# Nanobody substitutions against a bacterial kinase-domain protein

A phenylalanine projects from a helix of the target, a bacterial protein annotated as containing a serine-threonine/tyrosine-protein kinase catalytic domain. The starting nanobody gathers hydrophobic side chains around that ring.

Target sequence, possibly a single domain: MIVGKDTHPERKVYYWGALVLEVLSSSKEDHLNSFAVYENLKSNHDISAELFLLTLDWLYLVGAIDGEKGRIQKCF

Starting nanobody: EVQLVESGGGLVQPGGSLRLSCAASGFTVSNSLMAWFRQAPGKEREFVAESLMSGRLSYGASVVGRFTMSRDDSKNTVYLQMNSLRAEDTAVYYCAAMLSSPRVPRDIYWGQGTLVTVSS

The ring is target Phe35, part of a mostly helical site bordered by loops. Numbering runs sequentially along each chain, with no antibody scheme. The structures are computed, and every verdict on binding comes from a prediction, not a measurement. Each step alters the current lead, initially the starting nanobody.

## Step 1: R56P + S100K

Q: What does R56P + S100K do to predicted binding?

A: Nothing notable; it holds steady, and neither substitution is kept. In CDR2, Pro56 rests against target Tyr60 as arginine did. In CDR3, Lys100 retains serine's contact with target Glu50 and reaches target Leu53, but forms no salt bridge. Binder Leu52 slips off Tyr60, so small gains and losses may cancel.

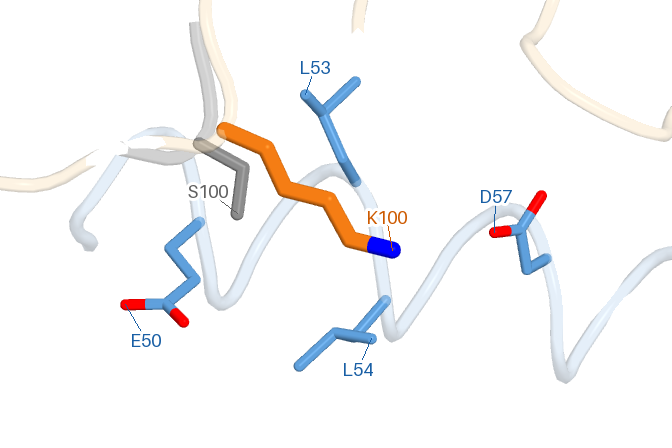
S100K near target Glu50, Leu53, Leu54 and Asp57, with the old side chain gray, the new one orange and target residues blue. Throughout, dashed lines are the polar contacts of just the one model drawn; the description keeps to bonds found in a majority of the models.

## Step 2: L99V

Q: If we make L99V, do we lose predicted affinity?

A: No, we gain it, and this becomes the current lead. Leu99 in CDR3 only grazes target Ala49 and Leu53, and valine grazes Ala49 alone. Binder Leu52 also loses touch with target Leu56. The contacts do not explain the gain.

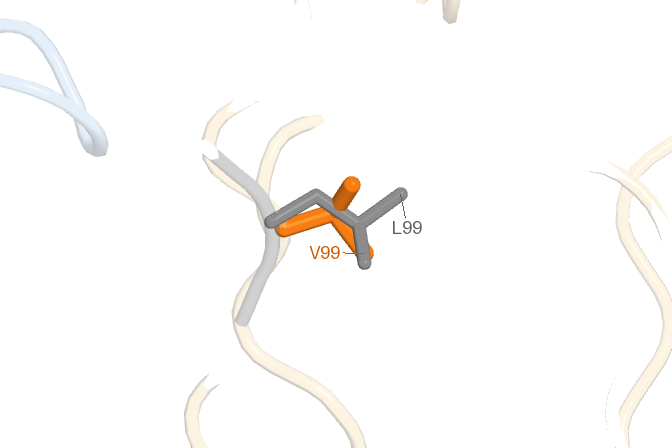
L99V, with no target residue close enough to draw.

## Step 3: A35I

Q: True or false: the A35I variant would outperform the current lead in predicted binding.

A: False, it would underperform badly, so Ala35 stays. Both side chains at this CDR1 position meet target Phe35. New contacts appear nearby, but binder Ala61 loses its backbone hydrogen bond with target Lys69. Isoleucine probably crowds the ring and shifts the nanobody.

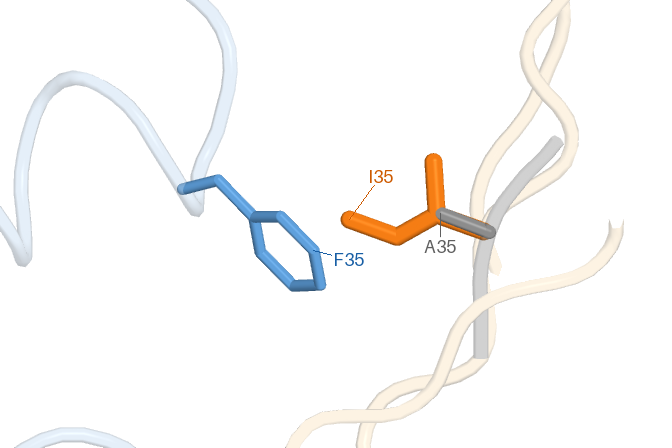
A35I beside target Phe35.

## Step 4: L33Y + L52Y

Q: Weaker or stronger in the prediction: the binder with L33Y + L52Y?

A: Much weaker, and the pair is dropped. Leu33 in CDR1 lies against target Phe35 and Leu53, and Leu52 in CDR2 against target Tyr60. With tyrosines, no reliable binding arrangement emerges. The rings may be too bulky, though either could be responsible.

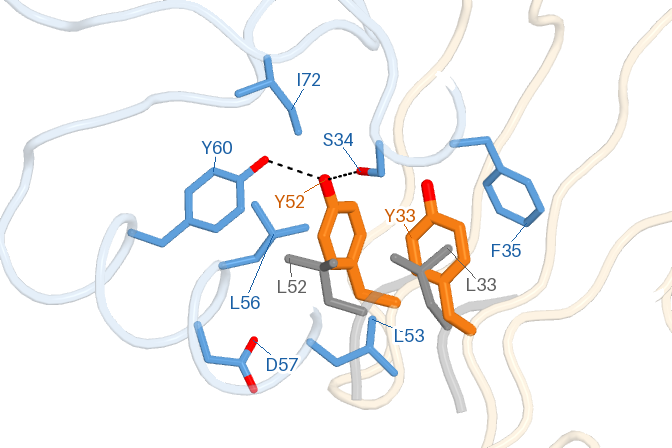
L33Y + L52Y among target Ser34, Phe35, Leu53, Leu56, Asp57 and Tyr60.

## Step 5: Y59S + D107E

Q: What does Y59S + D107E do to modelled binding?

A: It weakens binding, so neither is kept. Ser59 in CDR2 preserves tyrosine's backbone hydrogen bond with target Gly70. In CDR3, Glu107 still hydrogen-bonds to target Tyr38 and adds a bond to the target Ala49 backbone, but loses aspartate's packing against Tyr38 and salt bridge with target Lys42. The longer acid may misplace its charge, though Y59S could also contribute.

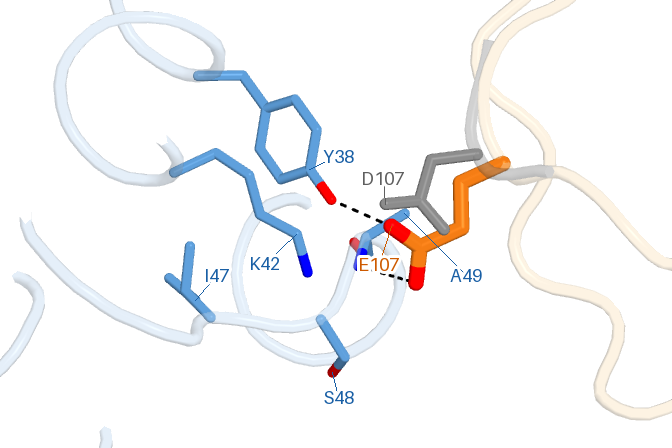
D107E near target Tyr38, Lys42 and Ala49.

## Step 6: E50D + I108F

Q: If we make E50D + I108F, do we lose expected affinity?

A: Yes, it falls sharply, and both are discarded. Binder Glu50 in CDR2 hydrogen-bonds to target Ser34, while Ile108 in CDR3 sits against target Phe35 and Tyr38. The variant cannot be placed with confidence. Aspartate may fall short, phenylalanine may crowd the target's rings, or both.

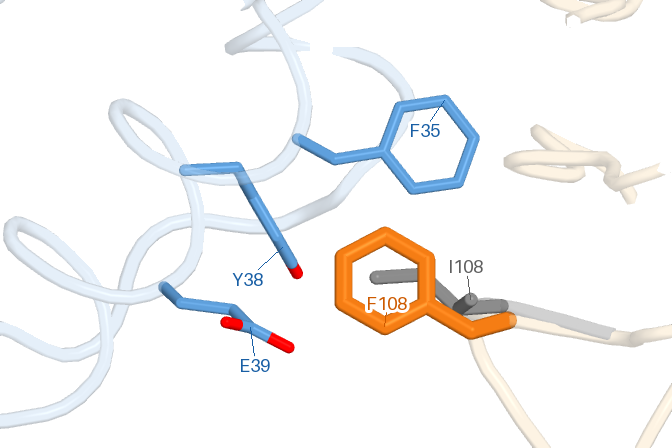
I108F near target Phe35, Tyr38 and Glu39.

## Step 7: S58N

Q: True or false: the S58N variant would beat the current lead in computed binding.

A: True, and it takes over as the current lead. Ser58 in CDR2 merely brushes target Gly67, whereas asparagine hydrogen-bonds to target Tyr60. Binder Leu52 gains contact with target Leu56 and Asp57, and binder Met53 with target Leu54. The amide's extra reach seems to seat CDR2 more closely.

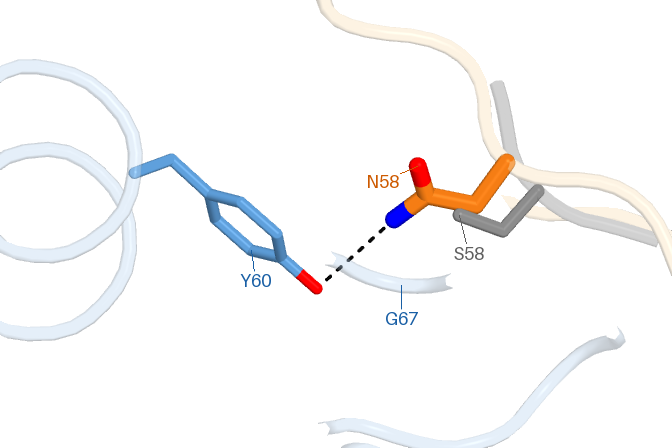
S58N with target Tyr60 and Gly67.

## Step 8: E50R

Q: Weaker or stronger, as modelled: the binder with E50R?

A: Far weaker, so binder Glu50 remains. Glutamate hydrogen-bonds to target Ser34, while arginine yields no trustworthy complex. Together with step 6, this suggests that the position needs an acceptor of glutamate's length.

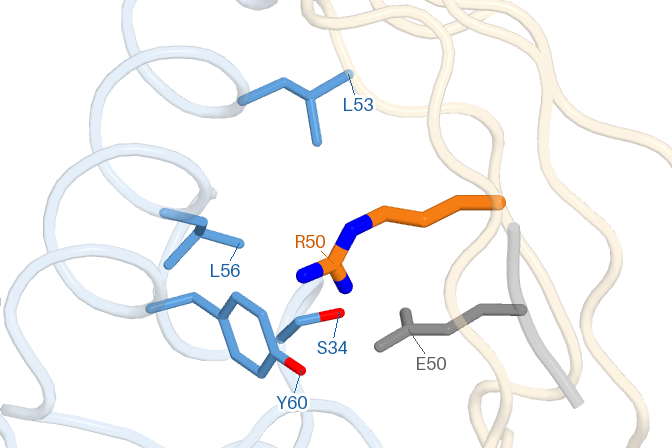
E50R near target Ser34, Leu53, Leu56 and Tyr60.

## Step 9: L52K

Q: What does L52K do to predicted binding?

A: It weakens binding greatly and is set aside. Binder Leu52 fits against target Leu56, Asp57 and Tyr60, but lysine only skims target Ser34. Binder Ser54 also loses its hydrogen bonds to Asp57. Despite that nearby acid, a positive charge appears unable to replace leucine's nonpolar packing.

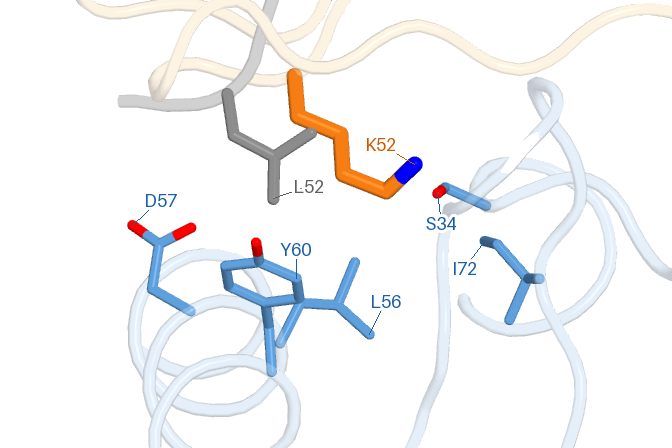
L52K among target Ser34, Leu56, Asp57 and Tyr60.

## Step 10: S32A + M98I

Q: If we make S32A + M98I, do we lose computed affinity?

A: No, we gain it, and both enter the current lead. Ala32 in CDR1, like serine, just brushes target Leu53. Ile98 in CDR3 keeps methionine's contacts with target Phe35, Tyr38 and Leu53 but gives up target Phe52. Framework Trp110 now meets Phe35. The less flexible isoleucine may help organize this hydrophobic cluster, but neither substitution is tested alone.

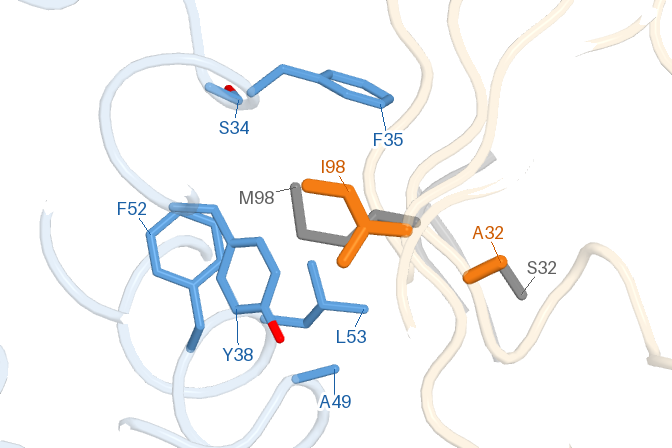
S32A + M98I near target Phe35, Tyr38, Phe52 and Leu53.

## Step 11: L52E

Q: True or false: the L52E variant is predicted to outperform the current lead.

A: False, it falls far behind, and leucine stays. Glutamate touches and hydrogen-bonds to target Tyr60 but abandons leucine's contacts with target Leu56 and Asp57. Binder Ser54 again loses its bonds to Asp57. Either charge fares badly here, which points to a need for nonpolar bulk.

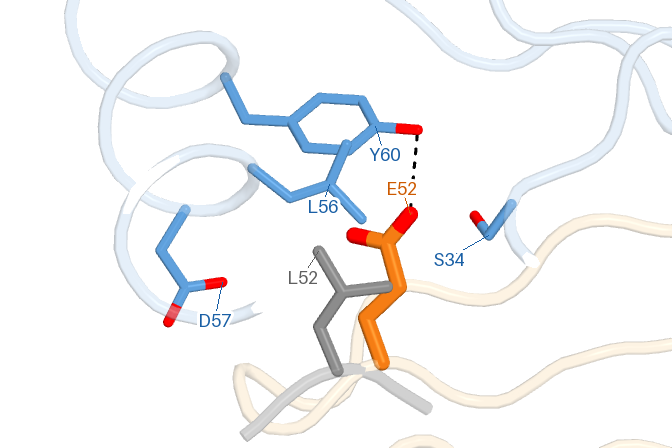
L52E among target Ser34, Leu56, Asp57 and Tyr60.

## Step 12: L33V + A96S

Q: Weaker or stronger, by prediction: the binder with L33V + A96S?

A: Much weaker; neither is retained. Val33 still meets target Phe35 and Leu53, and Ser96 in CDR3 meets Phe35 as alanine did. However, framework Phe37 and Phe47 lose contact with target Asn33 and Gly70, respectively. A shorter side chain or a hydroxyl beside the ring may disturb the fit.

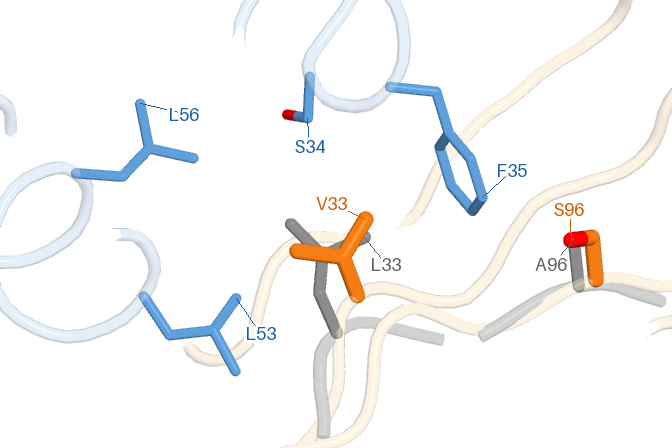
L33V + A96S near target Ser34, Phe35, Leu53 and Leu56.

## Step 13: S100L

Q: What does S100L do to expected binding?

A: It weakens binding, so binder Ser100 stays. Serine and leucine both lie against target Glu50, and the contacts offer no clear explanation. Since lysine is tolerated in step 1, alongside R56P, polarity may matter more than size beside this acid.

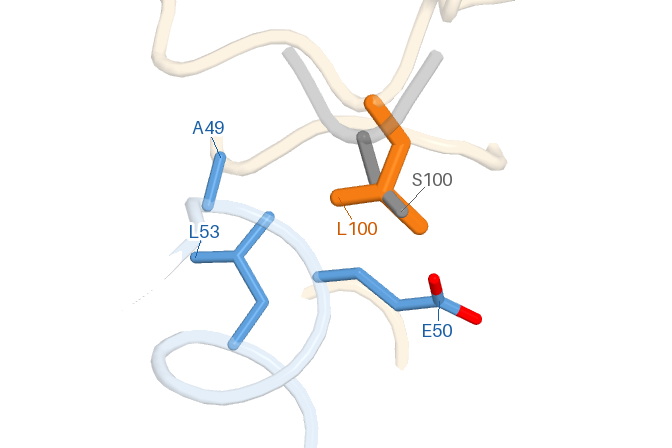
S100L near target Ala49, Glu50 and Leu53.

## Step 14: A32G + R56G

Q: If we make A32G + R56G, do we lose modelled affinity?

A: Yes, it falls, and the current lead stands. Gly32 loses alanine's light touch on target Leu53, and Gly56 keeps only a trace of arginine's contact with target Tyr60. Binder Met53 also leaves target Leu54. Lost surface or added loop flexibility at either position could account for this.

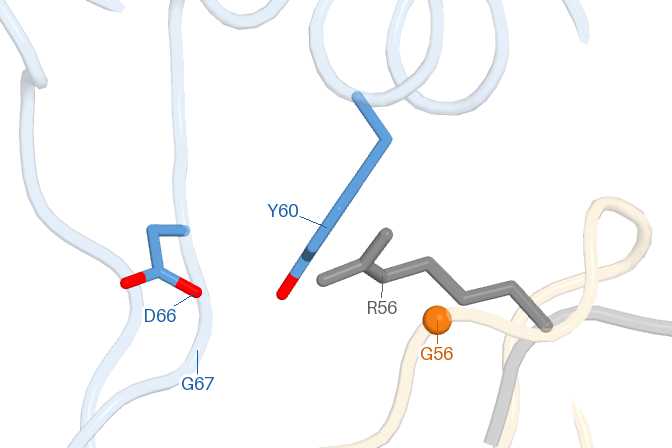
R56G near target Tyr60, Asp66 and Gly67.

## Step 15: L33Q + N58Q

Q: True or false: the L33Q + N58Q variant would surpass the current lead in predicted binding.

A: False, it would trail by a wide margin and is not kept. Gln58 reproduces asparagine's contacts with target Tyr60 and Gly67. Gln33 stays against target Leu53 and hydrogen-bonds to target Ser34, but loses leucine's hold on target Phe35. That loss is a plausible cause, though the longer amide at 58 may share the blame.

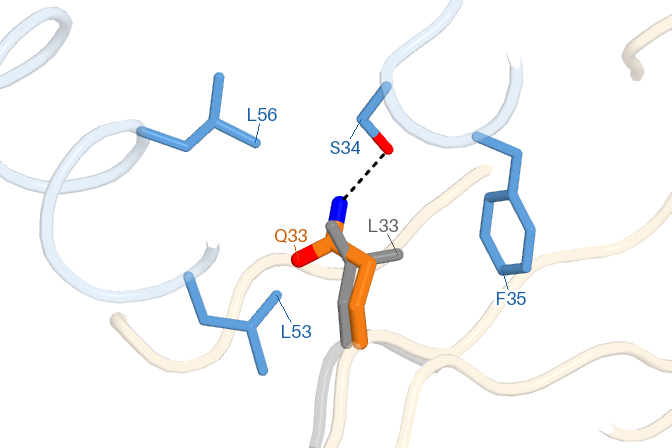
L33Q among target Ser34, Phe35, Leu53 and Leu56.

## Step 16: A32V

Q: Weaker or stronger, as computed: the binder with A32V?

A: Weaker, so Ala32 remains. Valine grazes target Leu53 just as alanine does, and binder Ser100 even gains a hydrogen bond to the target Glu50 backbone. The contacts leave the decline unexplained; branching may suit this part of CDR1 poorly.

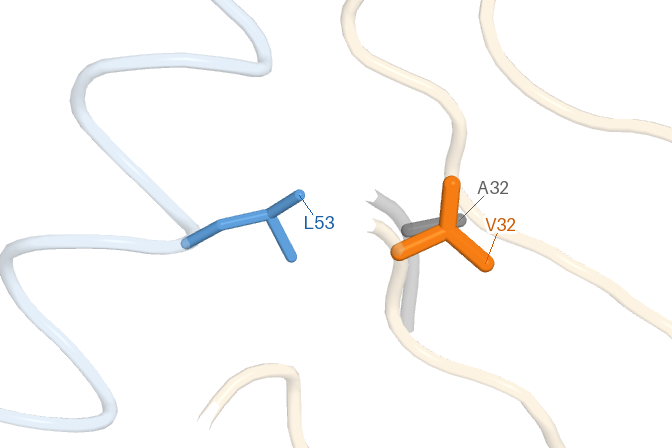
A32V near target Leu53.

## Step 17: L52A

Q: What does L52A do to computed binding?

A: It weakens binding and is dropped. Alanine loses leucine's contact with target Leu56 and scarcely reaches target Asp57 and Tyr60. Binder Asn58 trades its bond to Tyr60 for one to the target Gly70 backbone. The penalty is milder than with lysine or glutamate, suggesting that a gap costs less than a charge.

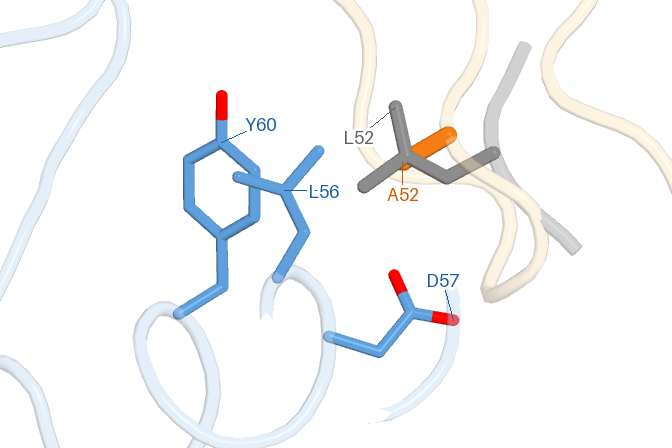
L52A facing target Leu56, Asp57 and Tyr60.

## Step 18: S54G

Q: If we make S54G, do we lose predicted affinity?

A: Yes, it falls, so serine is kept. Ser54 in CDR2 touches target Asp57 and hydrogen-bonds to it through both backbone and hydroxyl. Glycine retains only the backbone bond, so the hydroxyl probably helps hold the loop against this acid.

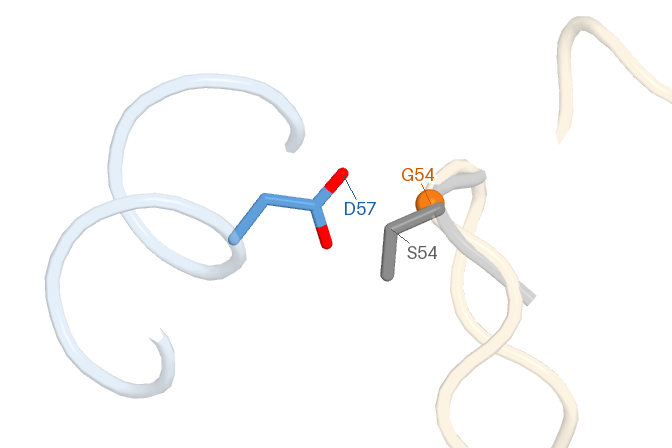
S54G beside target Asp57.

## Step 19: S54K + N58S

Q: True or false: the S54K + N58S variant is expected to bind better than the current lead.

A: False, it would underperform, and neither is adopted. Lys54 touches target Asp57 without serine's hydrogen bonds or any salt bridge. Ser58 bonds to the target Gly67 backbone but loses asparagine's bond to target Tyr60. Steps 7 and 18 suggest that both losses matter.

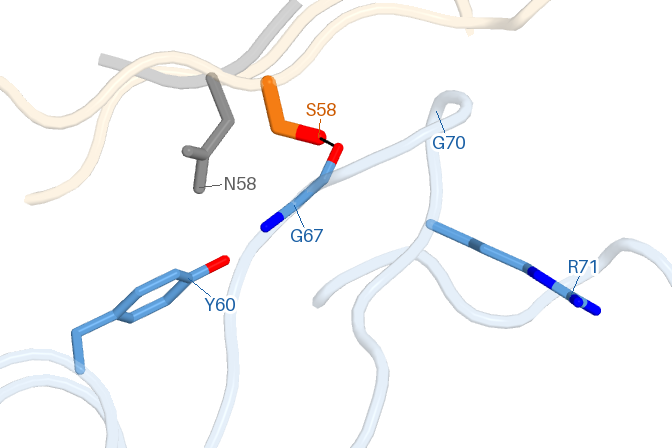
N58S near target Tyr60, Gly67, Gly70 and Arg71.

## The resulting design

The best design carries S32A + S58N + M98I + L99V. It is predicted to bind far better than the starting nanobody, with moderate confidence in the modelled interface.

Final sequence: EVQLVESGGGLVQPGGSLRLSCAASGFTVSNALMAWFRQAPGKEREFVAESLMSGRLNYGASVVGRFTMSRDDSKNTVYLQMNSLRAEDTAVYYCAAIVSSPRVPRDIYWGQGTLVTVSS

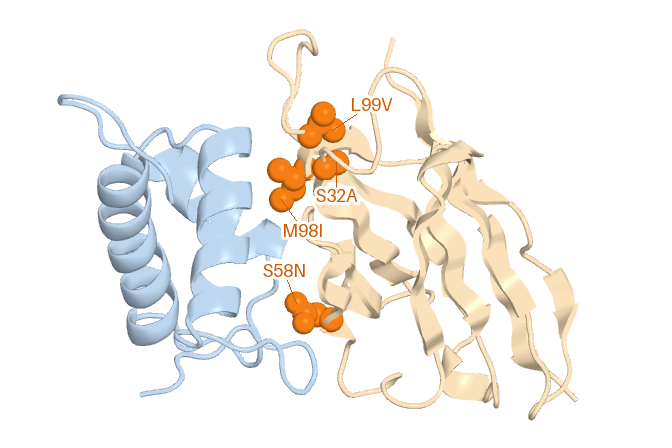
The final complex, with the target pale blue, the binder pale orange and side chains that differ from the start as orange spheres.

## What this target wants

The predictions favor a close hydrophobic fit around target Phe35, supplied by binder Leu33, Ala35, Phe37, Ala96, Ile98, Ile108 and Trp110. Position 35 does better small. Against target Leu56, Asp57 and Tyr60, binder position 52 prefers leucine to a charged or much smaller side chain.

Around this core, they favor polar groups with suitable reach: binder Glu50 for target Ser34, Ser54 for Asp57, Asn58 for Tyr60, and probably Asp107 for Tyr38 and Lys42. Binder positions 59 and 61 hold the target loop at Gly70 and Lys69 through backbone bonds. At the binder's fringe, Ala32, Val99 and a polar residue at 100 fare well.

The predictions argue against crowding Phe35, putting arginine at binder position 50, and trading hydrophobic packing for a new hydrogen bond.